Side-chain choices for a minibinder against a Nocardia recombinase domain

How does a small protein grip a surface that mixes oily side chains, exposed backbone and charged arginines? It must cover the nonpolar groups closely while leaving each polar group either a hydrogen-bond partner or access to water. That is the problem posed by this site on the resolvase/invertase-type recombinase catalytic domain-containing protein from Nocardia cyriacigeorgica.

Target sequence: MKAVVYLNKSCCAKRRAGFEMEARAFAARRGYSVARTVIESDSDVLPWLLVKVQQLEVSAIVTPSLDHLAHRAQDVLARCDLLVVHPAGYLPRGTRLALLHPGGDA

Starting minibinder, 72 residues: SSKYVRVPFGGLVLLFTKESFKKYARFLKGNGLLSEQEKENALAAFRKFLEDNGYSEEEIEEEMKEVREILQ

Co-folded model of the target and the binder:
Amino acid sequence: MKAVVYLNKSCCAKRRAGFEMEARAFAARRGYSVARTVIESDSDVLPWLLVKVQQLEVSAIVTPSLDHLAHRAQDVLARCDLLVVHPAGYLPRGTRLALLHPGGDA
Amino acid sequence: SSKYVRVPFGGLVLLFTKESFKKYARFLKGNGLLSEQEKENALAAFRKFLEDNGYSEEEIEEEMKEVREILQ
């Protein structure tokens, strides 16, 4: 099974390399082959990545935490599985998300 | 809410169908991603889902047996 590590640079401060290494190890321990790491900076590369995920038969995106995806985790789950390092988790493709707070957006 | 198995995660709630919940359970077990407490919480969430959807006691025990076997 192939994975892509996704990082948002705004969430990394000076820990980008550490976050990348941790995410790669997390996926590898779970039987994923990490094809590459994609780092988002000031441009919105996630929509492009999600198109490539389908074209390249990528099974999962791996991210250090949900903060890296901001409000876009639902878009990822429409395309592939999502692995999260902190807290540790596996969200299968098609998982729906809701906020814990009743008044929040879904 | 009765349509989904509801599992808290990272400030969000994961909403699974019955089938996607079993896929989730198989992945977590196969990869050692569940503590015993998280396993118990997942089983409780699944049982609540079955109860909320009007499953009979016999159906609940049958479904719970399957998920326990996945998570054993």
């Amino acid at each position: 099974m192939k994975a892509v590590v996704y990082l948002n640079k705004s969430c990394c401060a000076k820990r980008r390399a550490g976050f990348e290494m941790e995410a790669r190890a997390f996926a590898a321990r779970r039987g994923y082959s990490v094809a590459r790491t994609v780092i988002e900076s000031d441009s919105d590369v996630l929509p492009w990545l999600l198109v490539k995920v389908q074209q390249l038969e990528v099974s999962a995106i791996v991210t250090p935490s949900l903060d890296h995806l901001a409000h876009r985790a639902q878009d990822v789950l429409a395309r592939c599985d999502l692995l999260v390092v902190h807290p540790a988790g596996y969200l299968p493709r098609g998982t729906r998300l809701a906020l814990l707070h009743p008044g929040g957006d879904a | 809410s009765s349509k989904y198995v509801r599992v808290p995660f990272g400030g969000l709630v994961l909403l699974f169908t019955k089938e996607s919940f079993k896929k989730y359970a198989r992945f977590l077990k196969g990869n050692g991603l569940l503590s015993e407490q998280e396993k118990e919480n997942a089983l409780a969430a699944f049982r609540k889902f079955l109860e909320d959807n009007g499953y009979s006691e016999e159906e609940i025990e049958e479904e719970m047996k399957e998920v326990r076997e996945i998570l054993q």

Every structure and binding effect here is computed, and none is measured. Each mutant makes one substitution in the binder and is compared with the parent, meaning the best design up to that point.

1. Which way does predicted binding move with Ser20 to Gln? Result: Upward. Ser20, in the binder's first helix, has no lasting contact with the target, whereas Gln hydrogen-bonds to the backbone of target Gly94. The longer side chain probably spans a gap that Ser cannot. Gln20 is carried forward.

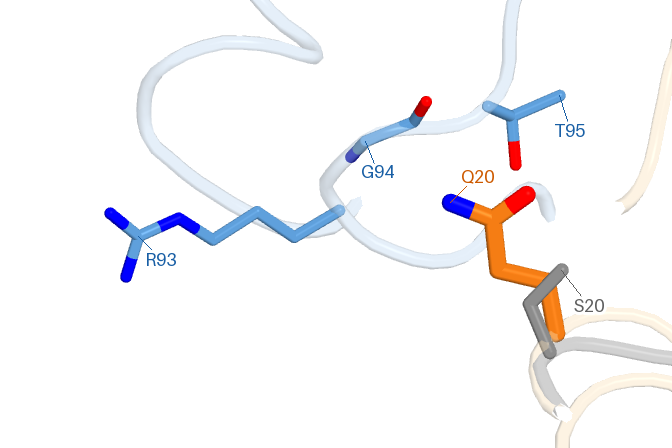
Ser20 to Gln, with the old side chain in gray, the new one in orange, and target Arg93, Gly94 and Thr95 in blue. Throughout, dashed lines are the polar contacts of just the one model drawn; the description keeps to bonds found in a majority of the models.

2. Is the Phe16 to Val mutant predicted to retain less affinity than the parent? Result: Yes, far less. Phe16, on the binder's second strand, rests against target Pro92 and Thr95. With Val, the binder cannot be placed reliably, perhaps because this short, branched side chain falls short of that loop.

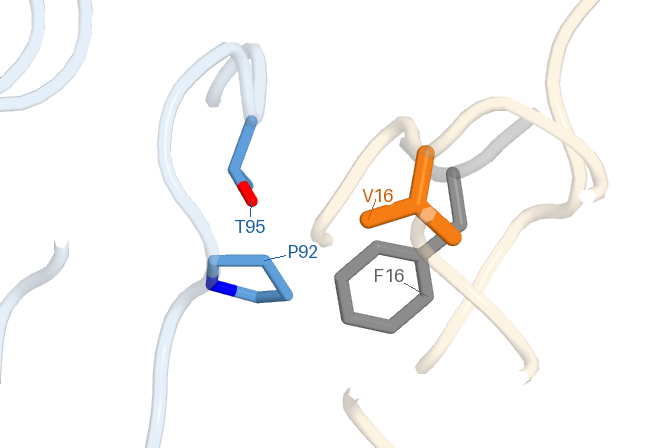
Phe16 to Val, beside target Pro92 and Thr95.

3. What impact does Asn31 to Ile have on modelled binding strength? Result: It decreases. Both residues lie against target Arg30 from the binder's first helix, so the contacts do not explain the loss. A polar amide may simply be a better neighbor for arginine.

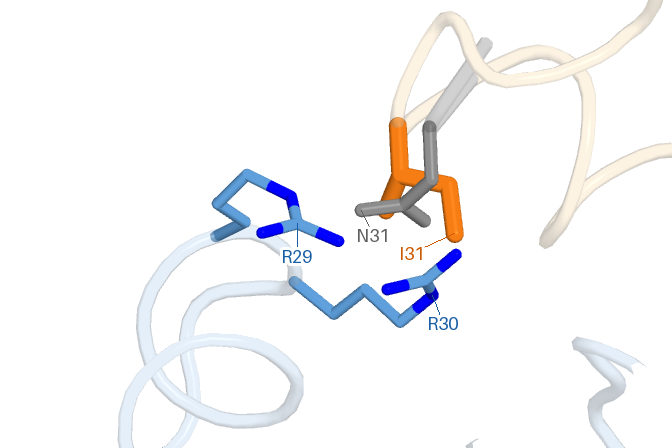
Asn31 to Ile, with target Arg29 and Arg30.

4. Suppose Asn31 to Tyr is introduced instead. Is binding predicted to drop? Result: Yes, it is. Tyr still meets target Arg30, but binder Gln20 loses its hydrogen bond to target Gly94, and binder Tyr24 and Phe27 lose touch with target Pro92 and Tyr32, respectively. The bulky ring may displace the helix that carries them.

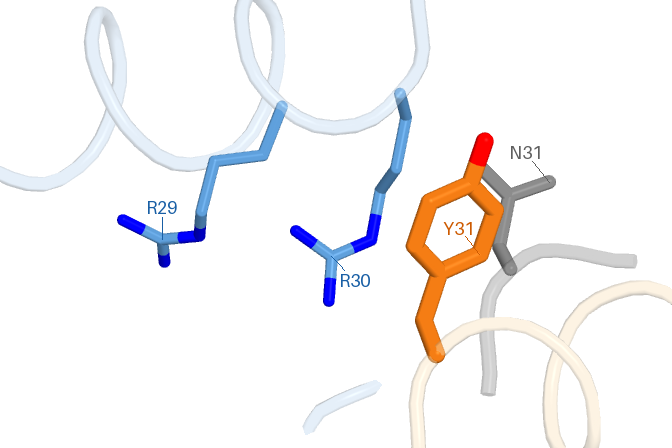
Asn31 to Tyr, with target Arg29 and Arg30.

5. What is the computed verdict on Gln20 to Trp? Result: Strongly detrimental. The parent's Gln20 bonds to the backbone of target Gly94, while the mutant has no dependable bound arrangement. A large, rigid indole probably fits poorly where a slender amide reaches the loop.

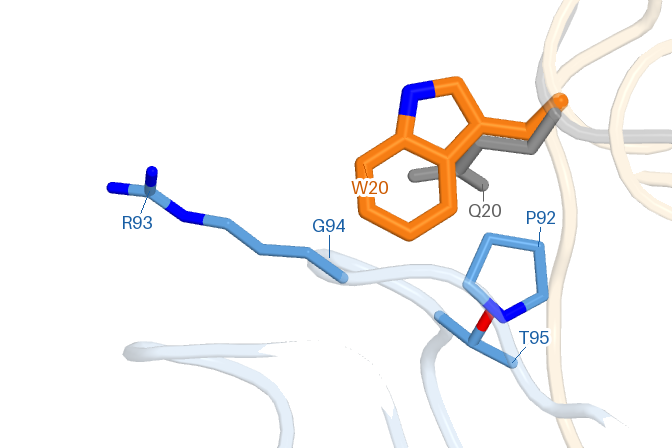
Gln20 to Trp, laid onto the parent's pose, with target Pro92, Arg93, Gly94 and Thr95.

6. What is Leu12 to Ile expected to do to binding? Result: Likely nothing. On the binder's second strand, Leu12 touches target Leu66 and Leu99, and Ile touches target Leu66 and Leu97. Trading one oily contact for another appears to be an even exchange. Leu12 stays.

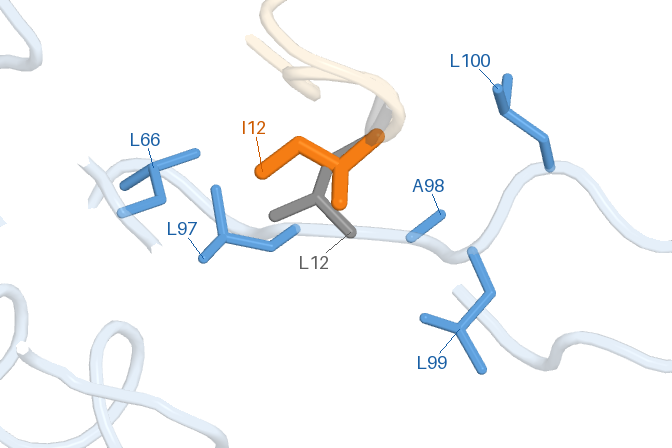
Leu12 to Ile, among target Leu66, Leu97, Ala98, Leu99 and Leu100.

7. In which direction does Phe9 to Val move modelled binding? Result: Sharply downward. From the binder's first strand, Phe9 nestles among target Leu66, Val84, Pro87, Ala88, Gly89 and Leu91. Val yields no trustworthy complex, which suggests that it is too small to fill this largely nonpolar patch.

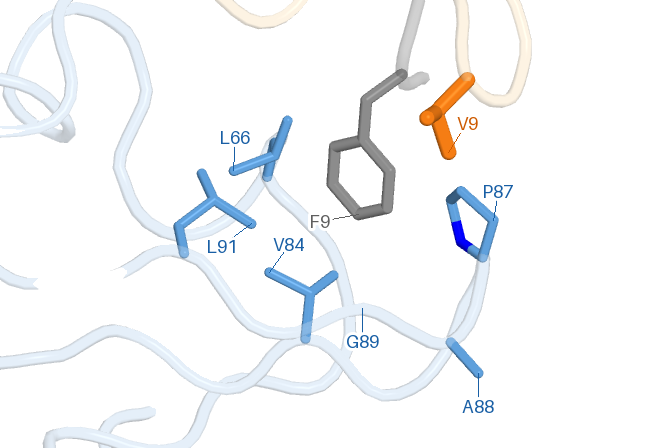
Phe9 to Val, laid onto the parent's pose, with target Leu66, Val84, Pro87 and Leu91.

8. Does the Leu14 to Ser mutant hold less predicted affinity than the parent? Result: Yes, much less. Leu14, on the binder's second strand, lies against target Leu91, and with Ser the binder's position becomes uncertain. A small hydroxyl-bearing side chain presumably cannot replace that hydrophobic cover.

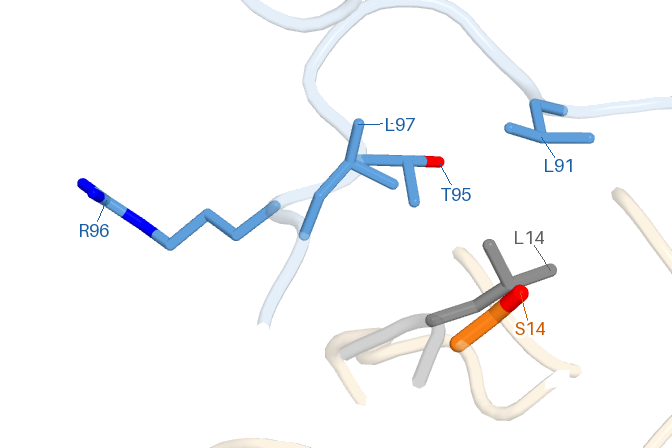
Leu14 to Ser, laid onto the parent's pose, with target Leu91, Thr95, Arg96 and Leu97.

9. How does Phe16 to Met affect computed binding strength? Result: It increases greatly. Met touches target Pro92 and Thr95 just as Phe does, and the gains appear in the binder's first helix. There, Gln20 adds a hydrogen bond to the backbone of target Arg93 and settles against target Gly94, while binder Lys23 forms a salt bridge with target Asp81. Met may offer the reach that Val lacks, with enough flexibility to let the helix sit closer than Phe allows. Met16 joins the parent.

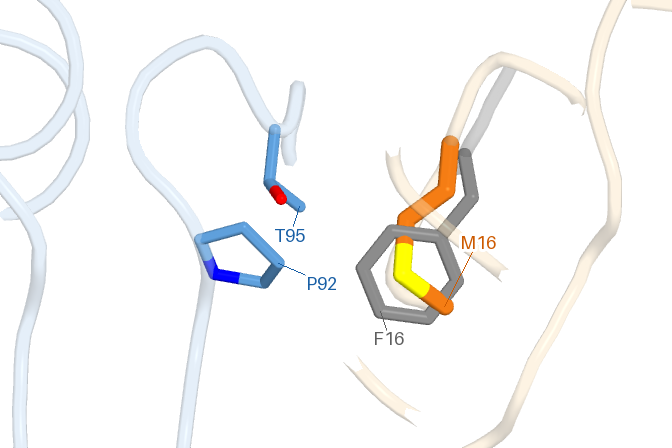
Phe16 to Met, beside target Pro92 and Thr95.

10. If Glu38 to Gln is introduced, is binding predicted to fall? Result: No, it is predicted to stay level. Neither residue, in the binder's second helix, makes sustained contact with the target, so removing the charge seems to matter little. The parent keeps Glu38.

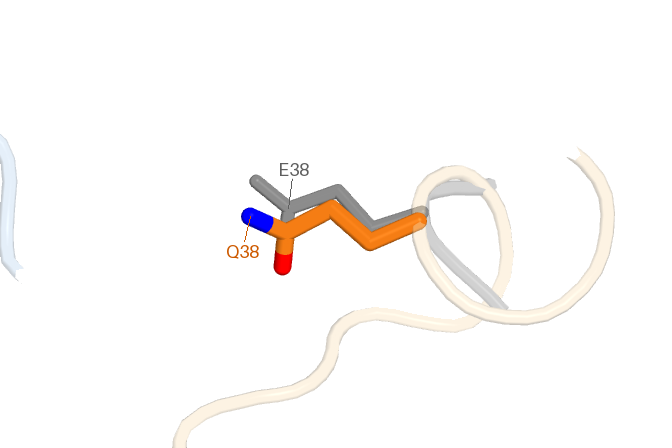
Glu38 to Gln, with no target residue close enough to draw.

11. What is the predicted verdict on Leu28 to Met? Result: Beneficial. Leu28, in the binder's first helix, only grazes target Tyr90, whereas Met lies against both Gly89 and Tyr90. Its unbranched chain probably reaches this target strand more easily. The gain comes even though binder Lys23 loses its salt bridge to target Asp81 and binder Leu33 loosens from target Arg30. Met28 is carried forward.

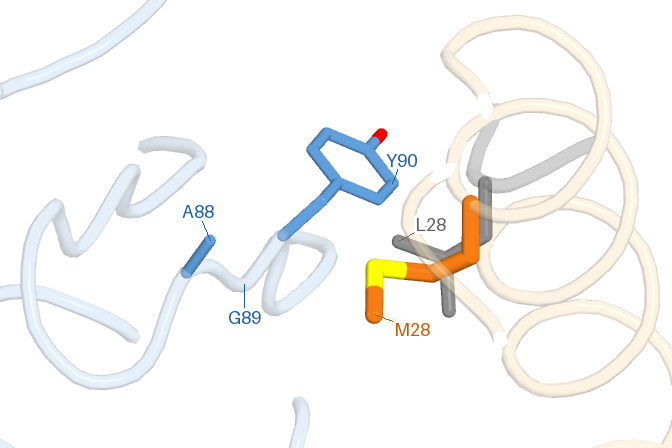
Leu28 to Met, with target Ala88, Gly89 and Tyr90.

12. What is Met28 to Trp likely to do to modelled binding? Result: Likely diminish it greatly. Trp keeps the contact with target Gly89 but loses Tyr90, perhaps because its rings cannot fit where Met does. Gains elsewhere do not compensate: binder Gly11 makes a backbone hydrogen bond with target Leu100, binder Met16 touches target Pro92, and binder Lys23 regains its salt bridge. Met28 stays.

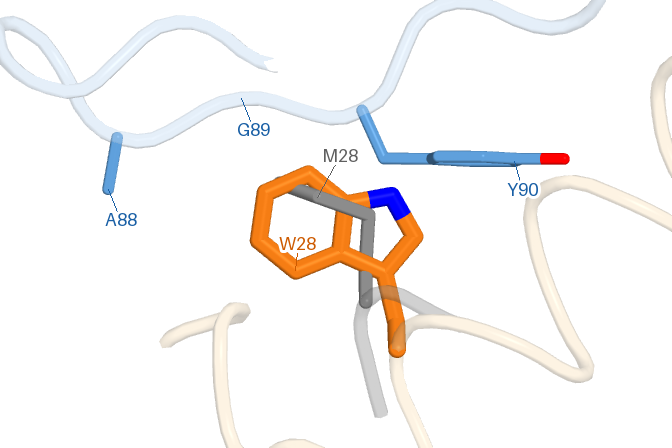
Met28 to Trp, with target Ala88, Gly89 and Tyr90.

13. Which way does computed binding go with Leu14 to Arg? Result: Steeply downward. Leu14 sits against target Leu91 and Thr95 in this parent. The mutant docks differently, with Arg merely brushing target Val51. Burying a charge is costly, and together with the Ser mutant this suggests that the position needs a nonpolar side chain.

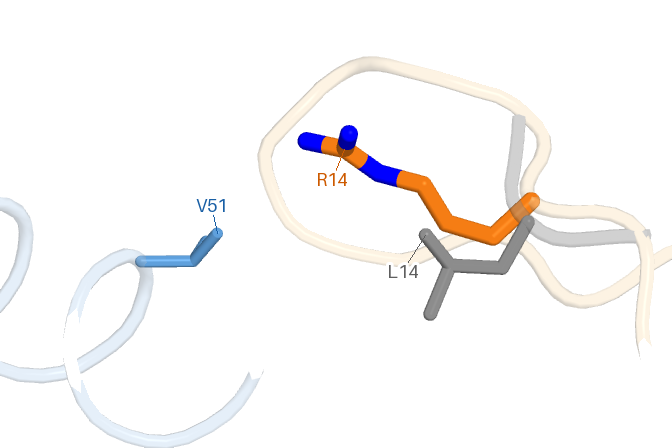
Leu14 to Arg, with the parent laid onto the new pose, near target Val51.

14. Is the Leu33 to Met mutant expected to retain less affinity than the parent? Result: No, about the same. From a binder loop, Leu33 skims target Phe26, Arg30 and Ala88, while Met makes firmer contact with target Ala88 and Gly89. The contacts do not show why this brings no benefit. Leu33 remains.

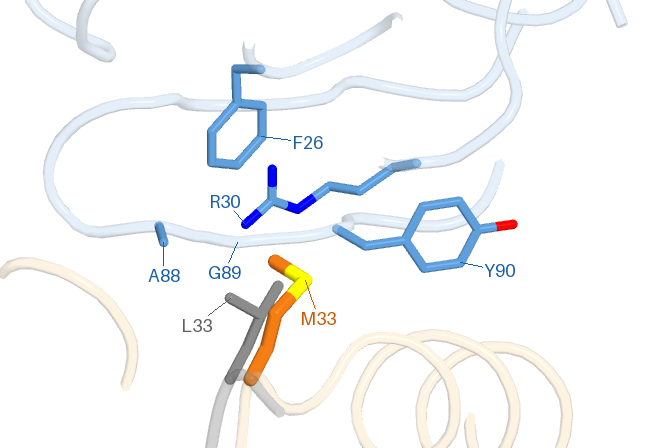
Leu33 to Met, with target Phe26, Arg30, Ala88, Gly89 and Tyr90.

15. What effect does Lys23 to Leu have on predicted binding strength? Result: It is essentially unaffected. Lys23, in the binder's first helix, leans on target Pro92, and Leu only lightly touches target Tyr90 and Pro92. This parent already lacks the salt bridge to target Asp81, which may be why the charge is dispensable. Lys23 stays.

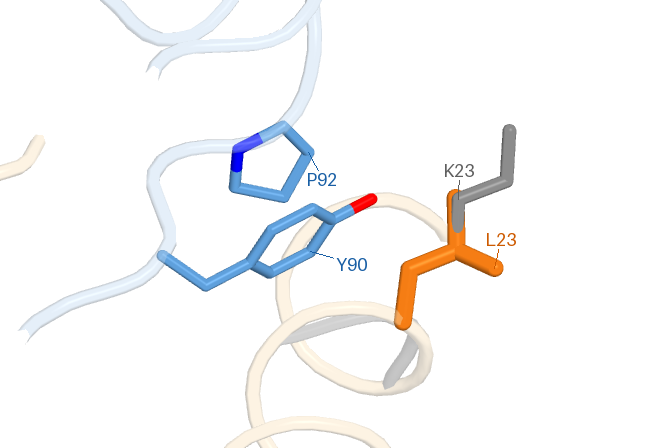
Lys23 to Leu, beside target Tyr90 and Pro92.

16. Assume Phe9 to Tyr is made. Is binding predicted to drop? Result: No, it is predicted to hold steady. Tyr keeps the ring's contacts except for target Ala88, and it hydrogen-bonds to the backbone of target Pro87. Binder Gly11 also gains a backbone bond with target Leu100. The cost of stripping water from the hydroxyl may offset these additions. Phe9 is kept.

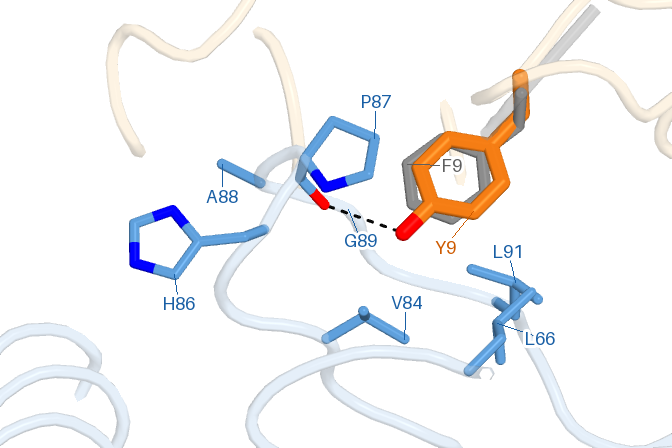
Phe9 to Tyr, among target Leu66, Val84, Pro87, Ala88, Gly89 and Leu91.

17. What is the modelled verdict on Asn31 to Gln? Result: Neutral. Both amides rest against target Arg30, and Asn31 stays. Set beside the Ile and Tyr mutants, this suggests a preference for a modest polar side chain, with some freedom in length.

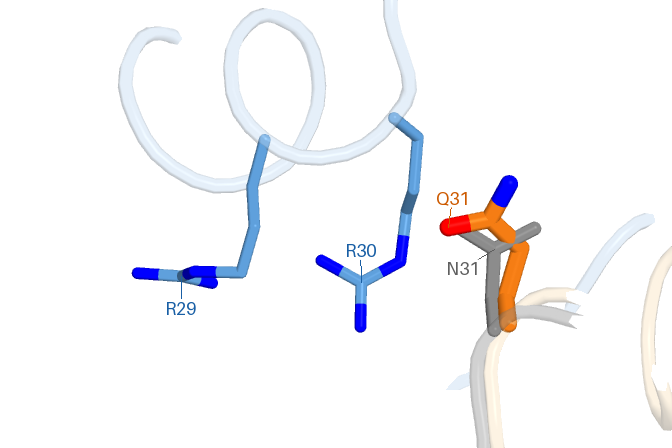
Asn31 to Gln, with target Arg29 and Arg30.

The best design overall is mutant 11, which combines Ser20 to Gln, Phe16 to Met and Leu28 to Met. It is predicted to bind far better than the starting design, and its interface is modelled with confidence.

Final sequence: SSKYVRVPFGGLVLLMTKEQFKKYARFMKGNGLLSEQEKENALAAFRKFLEDNGYSEEEIEEEMKEVREILQ

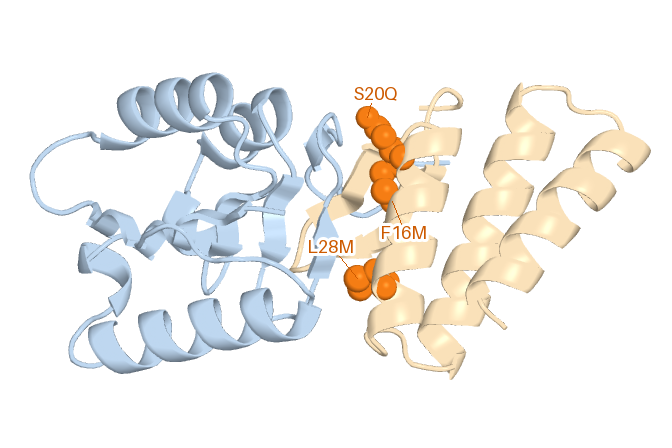
The whole final complex, with the target in pale blue, the binder in pale orange and the side chains that differ from the start as orange spheres.

So what does this target want from a binder? The predictions favor a paired strand supported by hydrophobic side chains. Binder Val13 and Leu15 make backbone hydrogen bonds with target Ala98 and Arg96, and binder Tyr4 also bonds to that arginine, though no mutant tests these positions. Binder position 9 does well with an aromatic ring, Phe or Tyr, in the patch around target Leu66, Val84 and Leu91. Position 14 favors Leu against target Leu91, and position 12 accepts Leu or Ile.

Along target Gly89 through Thr95, the predictions favor long, flexible side chains: Met at binder positions 16 and 28 for packing, and Gln at 20 to reach the loop's backbone. Binder Tyr24 and Phe27 add aromatic contacts from the first helix, and an amide at 31 suits target Arg30. Binder positions 23, 33 and 38 tolerate the substitutions tried.

The predictions argue against shrinking binder position 9 or 16 to Val, placing a polar or charged residue at 14, putting Trp at 20 or 28, and using Ile or Tyr at 31.